A lone phenylalanine sat on a loop at one edge of the binding site on the target, the sulfate transporter/antisigma-factor antagonist STAS protein from Chromatiaceae. Beside it lay a helical surface rich in isoleucine, leucine and alanine, dotted with serines and positively charged side chains. Variants of a 69-residue minibinder were compared against this site. All structures and outcomes here were computed, not measured, with each effect judged by comparing predicted interfaces.

Target sequence: MIFHIEPQQKGHFRIVGELTFNTVPEVAEKGLALFNEAGADLRIDLREVSRTDSAGLALLIAWLRYAKKENKSLQFLNIPAQMLAIAQISSLDQILPLGEEQALDQPPLALGQDKKLTSPSNS

Starting binder: MKEIKEKFEKRLEELEEQGIVSYENYEEKEYAVAKLLDILFNKKNLTKEDKEILEYIRIYLLRYLLELN

Backbone model:
């Protein structure tokens, strides 16, 4: 299975697997179907994304546009370092609603995230 | 700005002409912009034009998010 979307709690989804040019069209379609049935607050956890490229970033932009259009709040949790790097070359990281404090399984290493304000966790 | 927009659009047209972009599973511009961004991200030495296009991509995507296109 190249990817799947795991509902966690109401409005919280975890993306598992690959977000690449080969997978993003299907991920986008399935994600929107789930988000339409979710409430006004979406949180999308990216910790388990194993591979990504610029299509993965484009997916996040498309989902943010969806959320704005539907008057939903949206946060992307635990963005992979590779995806953040792609966003940074065009300053798109300034547009994306990024967070890392809402992971369901908070490891001890997350304890210092607020104080350091460094790159995403080394997960 | 108008000149950078034209350069941006020319690069997107070149990707389509080269068969690098496909419209089967994406909206045309979203896919092409993602592909151009991927190419620029993997380029070792960005030219001045490349950097201007990257800045334009941000403006383009911001307008796309606000549905101003």
């Amino acid at each position: 299975m190249i990817f799947h979307i795991e509902p966690q709690q109401k409005g919280h989804f975890r993306i598992v697997g690959e977000l690449t040019f080969n997978t993003v069209p299907e991920v986008a379609e399935k994600g929107l179907a789930l988000f339409n049935e979710a409430g006004a607050d979406l949180r999308i956890d990216l910790r388990e994304v194993s591979r990504t490229d610029s299509a993965g970033l484009a997916l996040l932009i498309a989902w943010l546009r969806y959320a704005k259009k539907e008057n939903k709040s949206l946060q992307f949790l635990n963005i992979p370092a590779q995806m953040l790097a792609i966003a940074q070359i065009s300053s798109l990281d300034q547009i994306l609603p990024l967070g890392e404090e809402q992971a369901l399984d908070q490891p001890p290493l997350a304890l210092g995230q607020d104080k350091k304000l460094t790159s995403p966790s080394n997960s | 700005m108008k000149e950078i927009k034209e350069k941006f659009e020319k690069r997107l047209e070149e990707l389509e002409e080269q068969g690098i972009v496909s419209y089967e599973n994406y909206e045309e511009k979203e896919y092409a912009v993602a592909k151009l961004l991927d190419i620029l991200f993997n380029k070792k030495n960005l030219t001045k034009e490349d950097k201007e296009i990257l800045e334009y991509i941000r403006i383009y995507l911001l307008r796309y998010l606000l549905e101003l296109n």

The starting binder met the target mainly through two helices. Helix 2 reached the target's F21, S54, I86 and I89, while helix 3 lay against the target's I61, R65, L92 and I95. Each trial modified the running best, which at first was this starting design.

## Trial 1: L54Q

L54Q, in binder helix 3, was predicted to weaken binding. The leucine had only grazed the target's I89 and S90, yet with glutamine the binder could not be placed reliably. Such light contact explained little, though a polar amide may have been a poor neighbour for isoleucine.

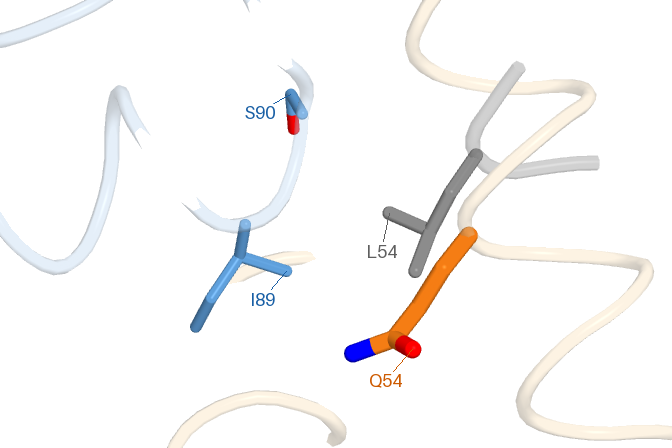
L54Q near the target's I89 and S90, with the old side chain in gray, the new one in orange and target residues in blue. Only one of the repeated predictions is pictured each time, with dashes for its possible hydrogen bonds; some don't hold up in repeat predictions, and the text doesn't count them.

## Trial 2: Y64E

The modelled interaction got weaker with Y64E, further along helix 3. The tyrosine had rested against the target's I61 and R65, with a backbone hydrogen bond to that arginine. Glutamate could in principle pair with arginine, but no dependable complex emerged, suggesting that charge was no substitute for the ring's broad surface.

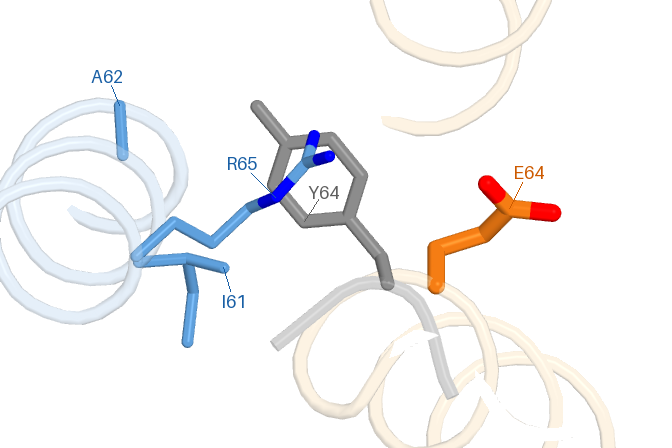
Y64E beside the target's I61, A62 and R65.

## Trial 3: L54V

L54V was expected to reduce affinity. Valine kept the position hydrophobic near the target's I89 and S90, but the binding arrangement became uncertain. Its shorter reach or its lower preference for helices may have been responsible. The starting design remained the running best.

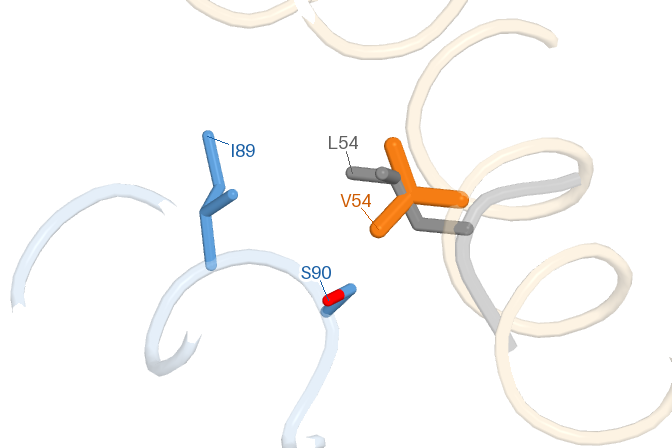
L54V with the target's I89 and S90.

## Trial 4: D38Q

D38Q, in helix 2, was predicted to strengthen binding greatly. The aspartate had touched the target's F21 and S54 and formed hydrogen bonds with the serine. Glutamine kept both neighbours, and its side chain bonded to the serine's backbone as well as its hydroxyl. A longer, neutral side chain that can both donate and accept hydrogen bonds probably suited this spot better. The variant became the running best.

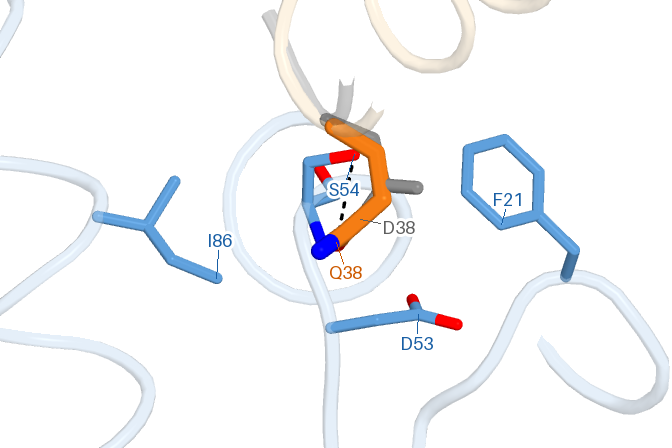
D38Q among the target's F21, D53, S54 and I86.

## Trial 5: L65Y

Near the end of helix 3, L65Y was predicted to impair binding. Leucine and tyrosine both lay against the target's L64, R65 and K68, so the contacts did not explain the difference. The larger, flatter ring may simply have fitted less snugly.

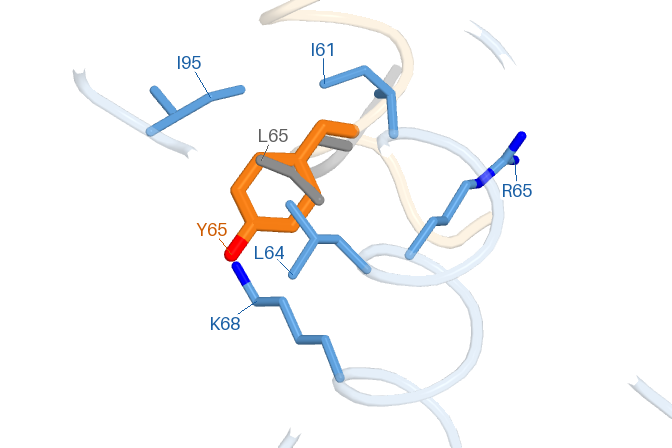
L65Y against the target's I61, L64, R65, K68 and I95.

## Trial 6: L37T

The modelled interaction became much weaker with L37T. From helix 2, the leucine had spanned the target's S54, I86 and I89, whereas the threonine variant found no convincing placement. A short, partly polar side chain was probably unable to cover those isoleucines.

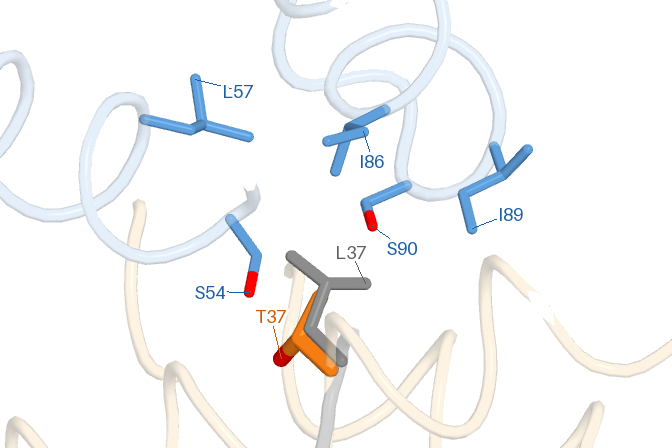
L37T laid onto the earlier design's pose, near the target's S54, I86 and I89.

## Trial 7: Q38E

Q38E was expected to reduce affinity. Glutamate kept the hydrogen bonds to the target's S54 but lost contact with its F21. Nearby, binder A34 traded the target's F21 for contacts with S54 and A58 and lost its backbone hydrogen bond to the serine. Binder L37 also left that serine, while binder E30 gained the target's I61.

Both acidic residues tried at position 38 thus ranked below glutamine. One plausible reason was that a negative charge sat poorly near the target's D53.

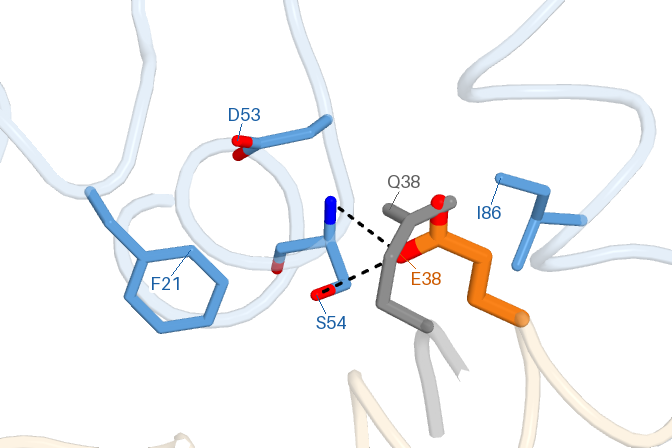
Q38E with the target's F21, D53, S54 and I86.

## Trial 8: Y64M/L65P

Together, Y64M/L65P were predicted to weaken binding severely. The original pair had covered the target's I61, A62, L64, R65 and K68, and the variant gave no trustworthy complex. Proline tends to break helices and methionine lacks tyrosine's ring, but the trial could not separate the two effects.

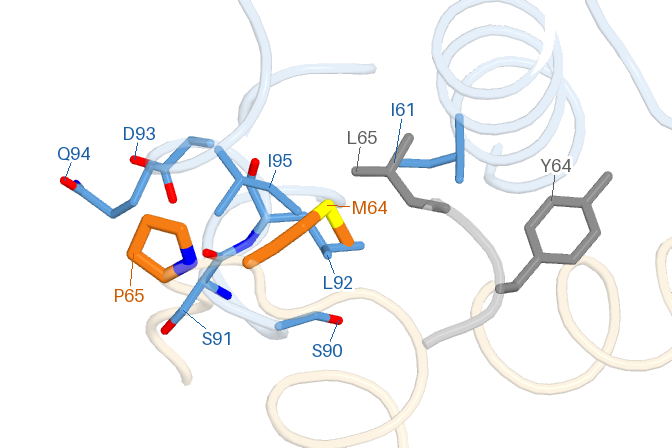
Y64M/L65P laid onto the earlier design's pose, with target residues including I61, L92 and I95.

## Trial 9: F41Y/L61M

F41Y/L61M, one replacement in each contacting helix, was expected to enhance affinity. Tyrosine kept the phenylalanine's contacts with the target's A85, I86 and I89. Methionine retained the target's L92 and also reached its I61, perhaps because an unbranched chain could bend between them. Neither replacement was tested alone, so the gain belonged to the pair. Both joined D38Q in the running best.

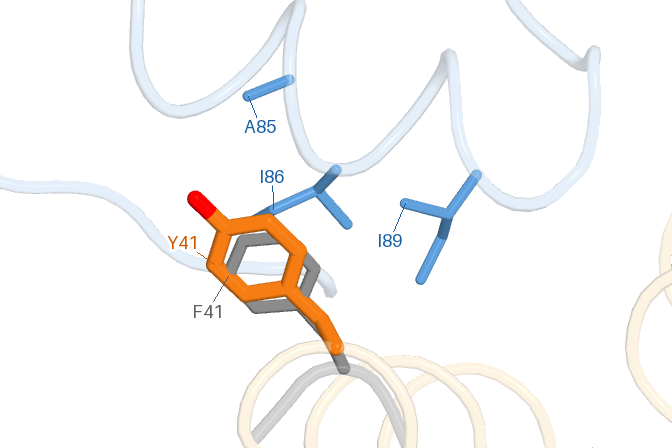
F41Y against the target's A85, I86 and I89.

## Trial 10: K35G/I57L

With K35G/I57L, the modelled interaction got far weaker. Binder K35 in helix 2 had leaned on the target's F21, while binder I57 in helix 3 had just brushed its S90. The variant's position on the target was unresolved. Glycine removed a contacting side chain and may have loosened the helix, although I57L could also have contributed.

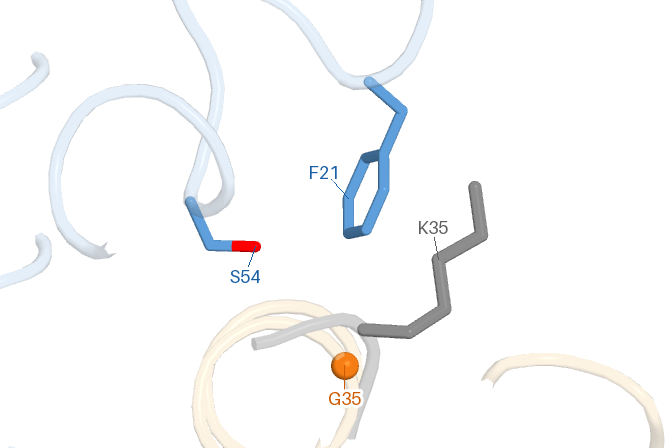
K35G near the target's F21 and S54.

## Trial 11: A34E

A34E was predicted to impair binding sharply. This small helix 2 residue had sat against the target's F21, close enough to make a backbone hydrogen bond to its S54. With glutamate, no reliable binding mode appeared. There was probably too little room for a long, charged side chain.

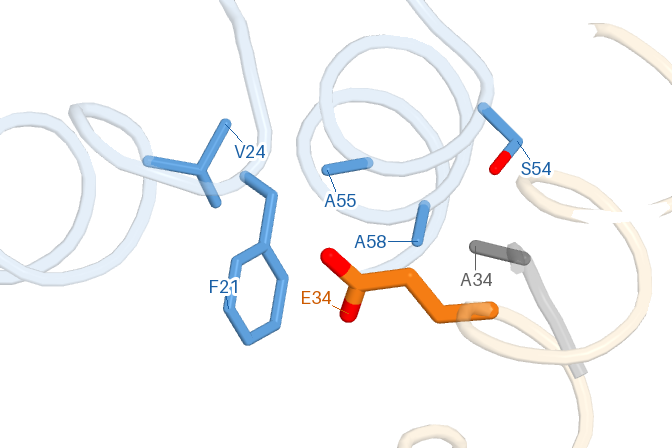
A34E among the target's F21, V24, S54, A55 and A58.

## Trial 12: Y64E

Tried on the updated running best, Y64E was expected to reduce affinity substantially. Glutamate formed a salt bridge with the target's R65, as did binder E30. However, the tyrosine's packing against the target's I61, A62 and R65 disappeared along with its backbone hydrogen bond, and binder E67 lost touch with the arginine. Salt bridges at a protein surface compete with water, and these apparently could not repay the lost packing.

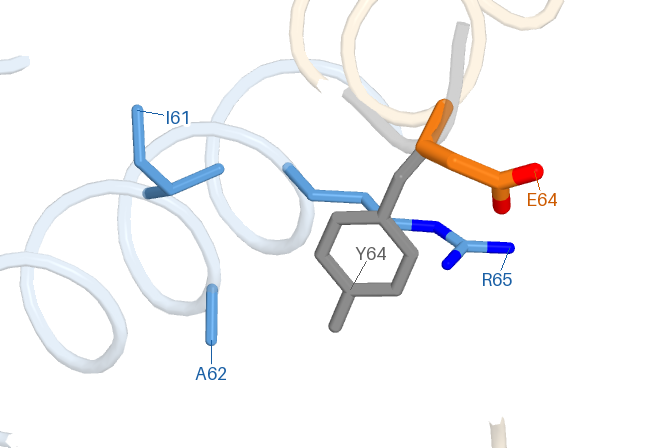
Y64E facing the target's I61, A62 and R65.

## Trial 13: L65Q

L65Q made the modelled interaction much weaker. Leucine had nestled against the target's L64, R65 and K68, and the glutamine variant could not be positioned with confidence. Arginine and lysine carry their charges on long hydrocarbon stems, so this patch was probably more hydrophobic than its sequence suggested.

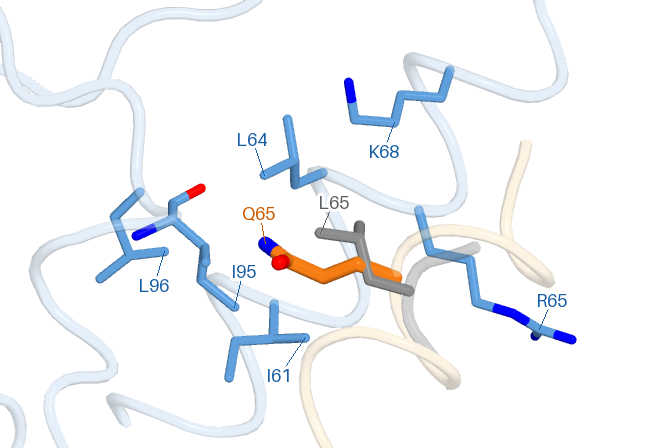
L65Q laid onto the earlier design's pose, with target residues including L64, R65, K68 and I95.

## Trial 14: L65F

L65F was predicted to weaken binding markedly. Phenylalanine gave up the leucine's hold on the target's L64, R65 and K68 and only skimmed its I61 and R65. A new salt bridge from binder E67 to the target's R65 did not compensate. Taken with the tyrosine and glutamine variants, this suggested that the position needed leucine's shape as well as its hydrophobicity.

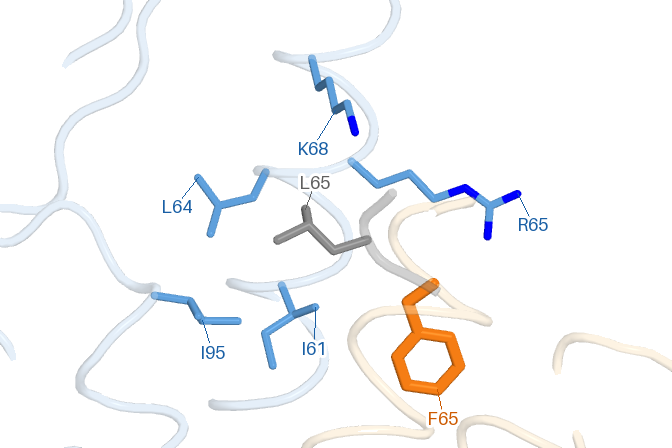
L65F beside the target's I61, L64, R65, K68 and I95.

## Trial 15: L37K

A large drop in affinity was expected from L37K. The leucine's contacts with the target's S54, I86 and I89 gave way to an ill-defined complex. Lysine had the length that threonine lacked, but it would likely have pushed a charge against hydrophobic side chains.

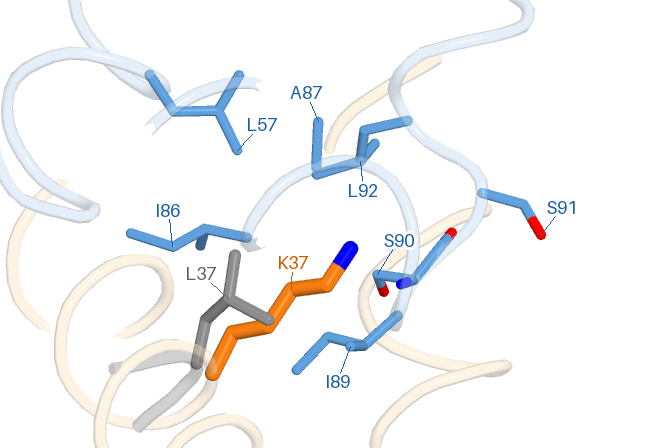
L37K laid onto the earlier design's pose, with target residues including L57, I86, I89 and L92.

## Trial 16: E67L

E67L, in the loop after helix 3, was predicted to impair binding heavily. Glutamate had lain against the target's R65, whereas leucine found no lasting partner. The binder shifted, separating its L37 from the target's S54 and its R58 from the target's L92. An acidic residue near the target's arginine may have helped to orient the whole binder.

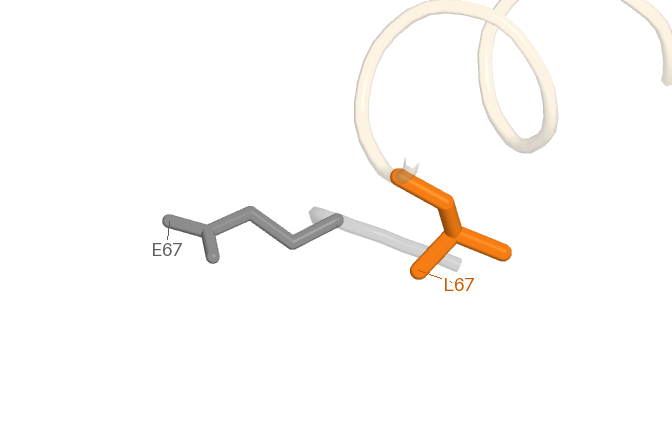
E67L with the old binder laid onto the new pose and no target residue close enough to be drawn.

## Trial 17: K35E/L37I

The modelled interaction weakened greatly with K35E/L37I. Glutamate still touched the target's F21, while isoleucine kept the target's S54 and I89 but exchanged I86 for S90. Elsewhere, binder R58 lost the target's L92, and binder L65 lost its K68. Poorer coverage of the target's I86 would fit the other results at position 37, but the charge reversal at 35 could not be excluded as a cause.

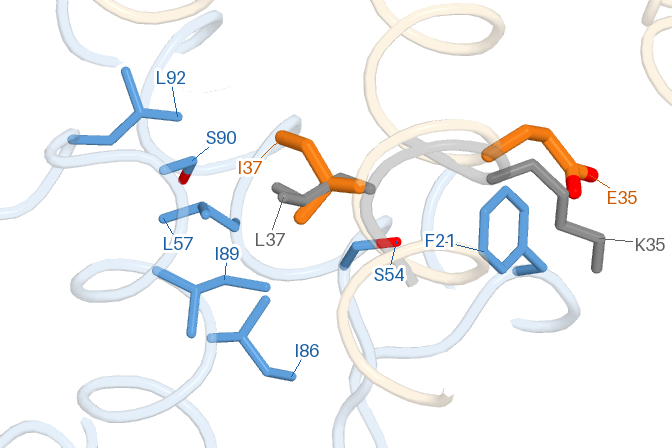
K35E/L37I with target residues including F21, S54, I86, I89 and S90.

## Trial 18: L54S

L54S was expected to reduce affinity steeply. In this running best, the leucine sat against the target's I89 and S90. Serine still touched the isoleucine and added a hydrogen bond to its backbone, but contact with the target's S90 was lost, as was that between binder E67 and the target's R65. As with glutamine and valine, the likely problem was the loss of a long, hydrophobic, helix-friendly side chain.

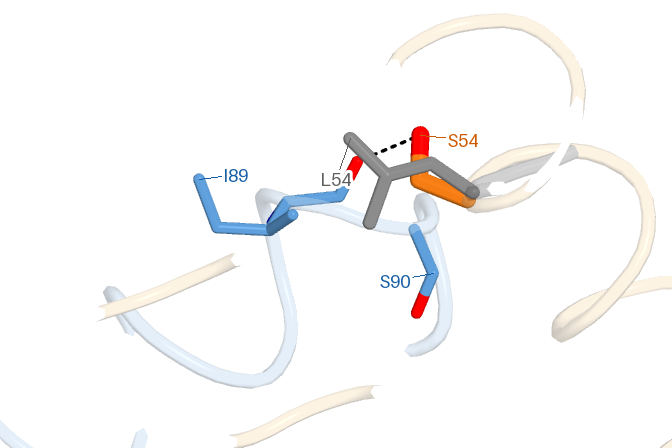
L54S next to the target's I89 and S90.

## Trial 19: Y26E

Y26E, at the start of helix 2, was predicted to improve binding by a wide margin. The tyrosine had touched the target's V24 in the starting design but by now had no stable contact, and glutamate made none either. The changes appeared elsewhere: binder E30 settled against the target's A58, and binder Y64 gained a further hydrogen bond to the target's R65.

The effect therefore seemed indirect. A negative charge can stabilise the beginning of a helix, and it may also have complemented the target's basic residues. The replacement was carried forward.

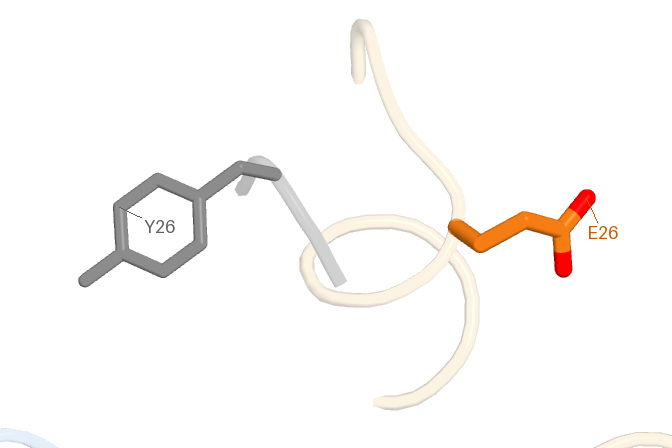
Y26E with the old binder laid onto the new pose and no target residue near enough to be shown.

## What the target favoured

The best design overall carried Y26E/D38Q/F41Y/L61M. It was predicted to bind far more strongly than the start, and its interface was modelled with confidence.

Final binder: MKEIKEKFEKRLEELEEQGIVSYENEEEKEYAVAKLLQILYNKKNLTKEDKEILEYIRIYMLRYLLELN

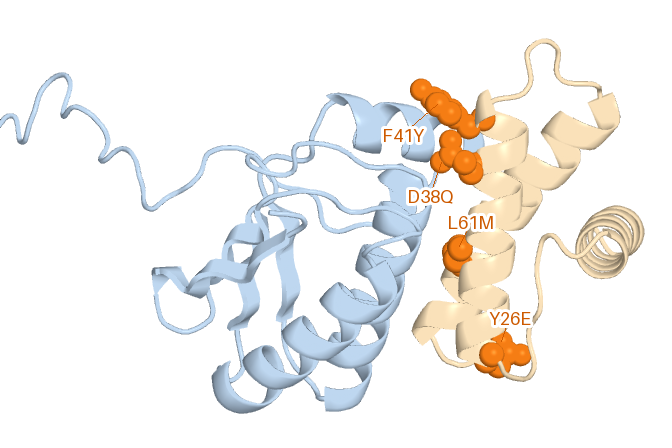
The final complex, with the target in pale blue, the binder in pale orange and the side chains that differ from the start as orange spheres.

On binder helix 2, the predictions favoured a small alanine at 34 beside the target's F21, and a neutral glutamine at 38 to hydrogen bond with the target's S54. They also favoured leucine at 37 against the target's I86 and I89, a patch shared with an aromatic ring at binder position 41.

On helix 3, they favoured leucine at 54 against the target's I89 and S90, tyrosine at 64 across its I61 and R65, and leucine at 65 against its L64, R65 and K68. Methionine at binder position 61 was favoured in combination with tyrosine at 41. Glutamate suited the margins, at binder positions 26 and 67, and binder E27 formed a salt bridge with the target's R65 in the final model.

The predictions argued against acidic residues at binder positions 34, 38 and 64, against polar or differently shaped substitutes for the leucines at 37, 54 and 65, and, on the weaker evidence of paired replacements, against glycine or proline within the contacting helices. They favoured keeping close hydrophobic packing over trading it for a new salt bridge or hydrogen bond.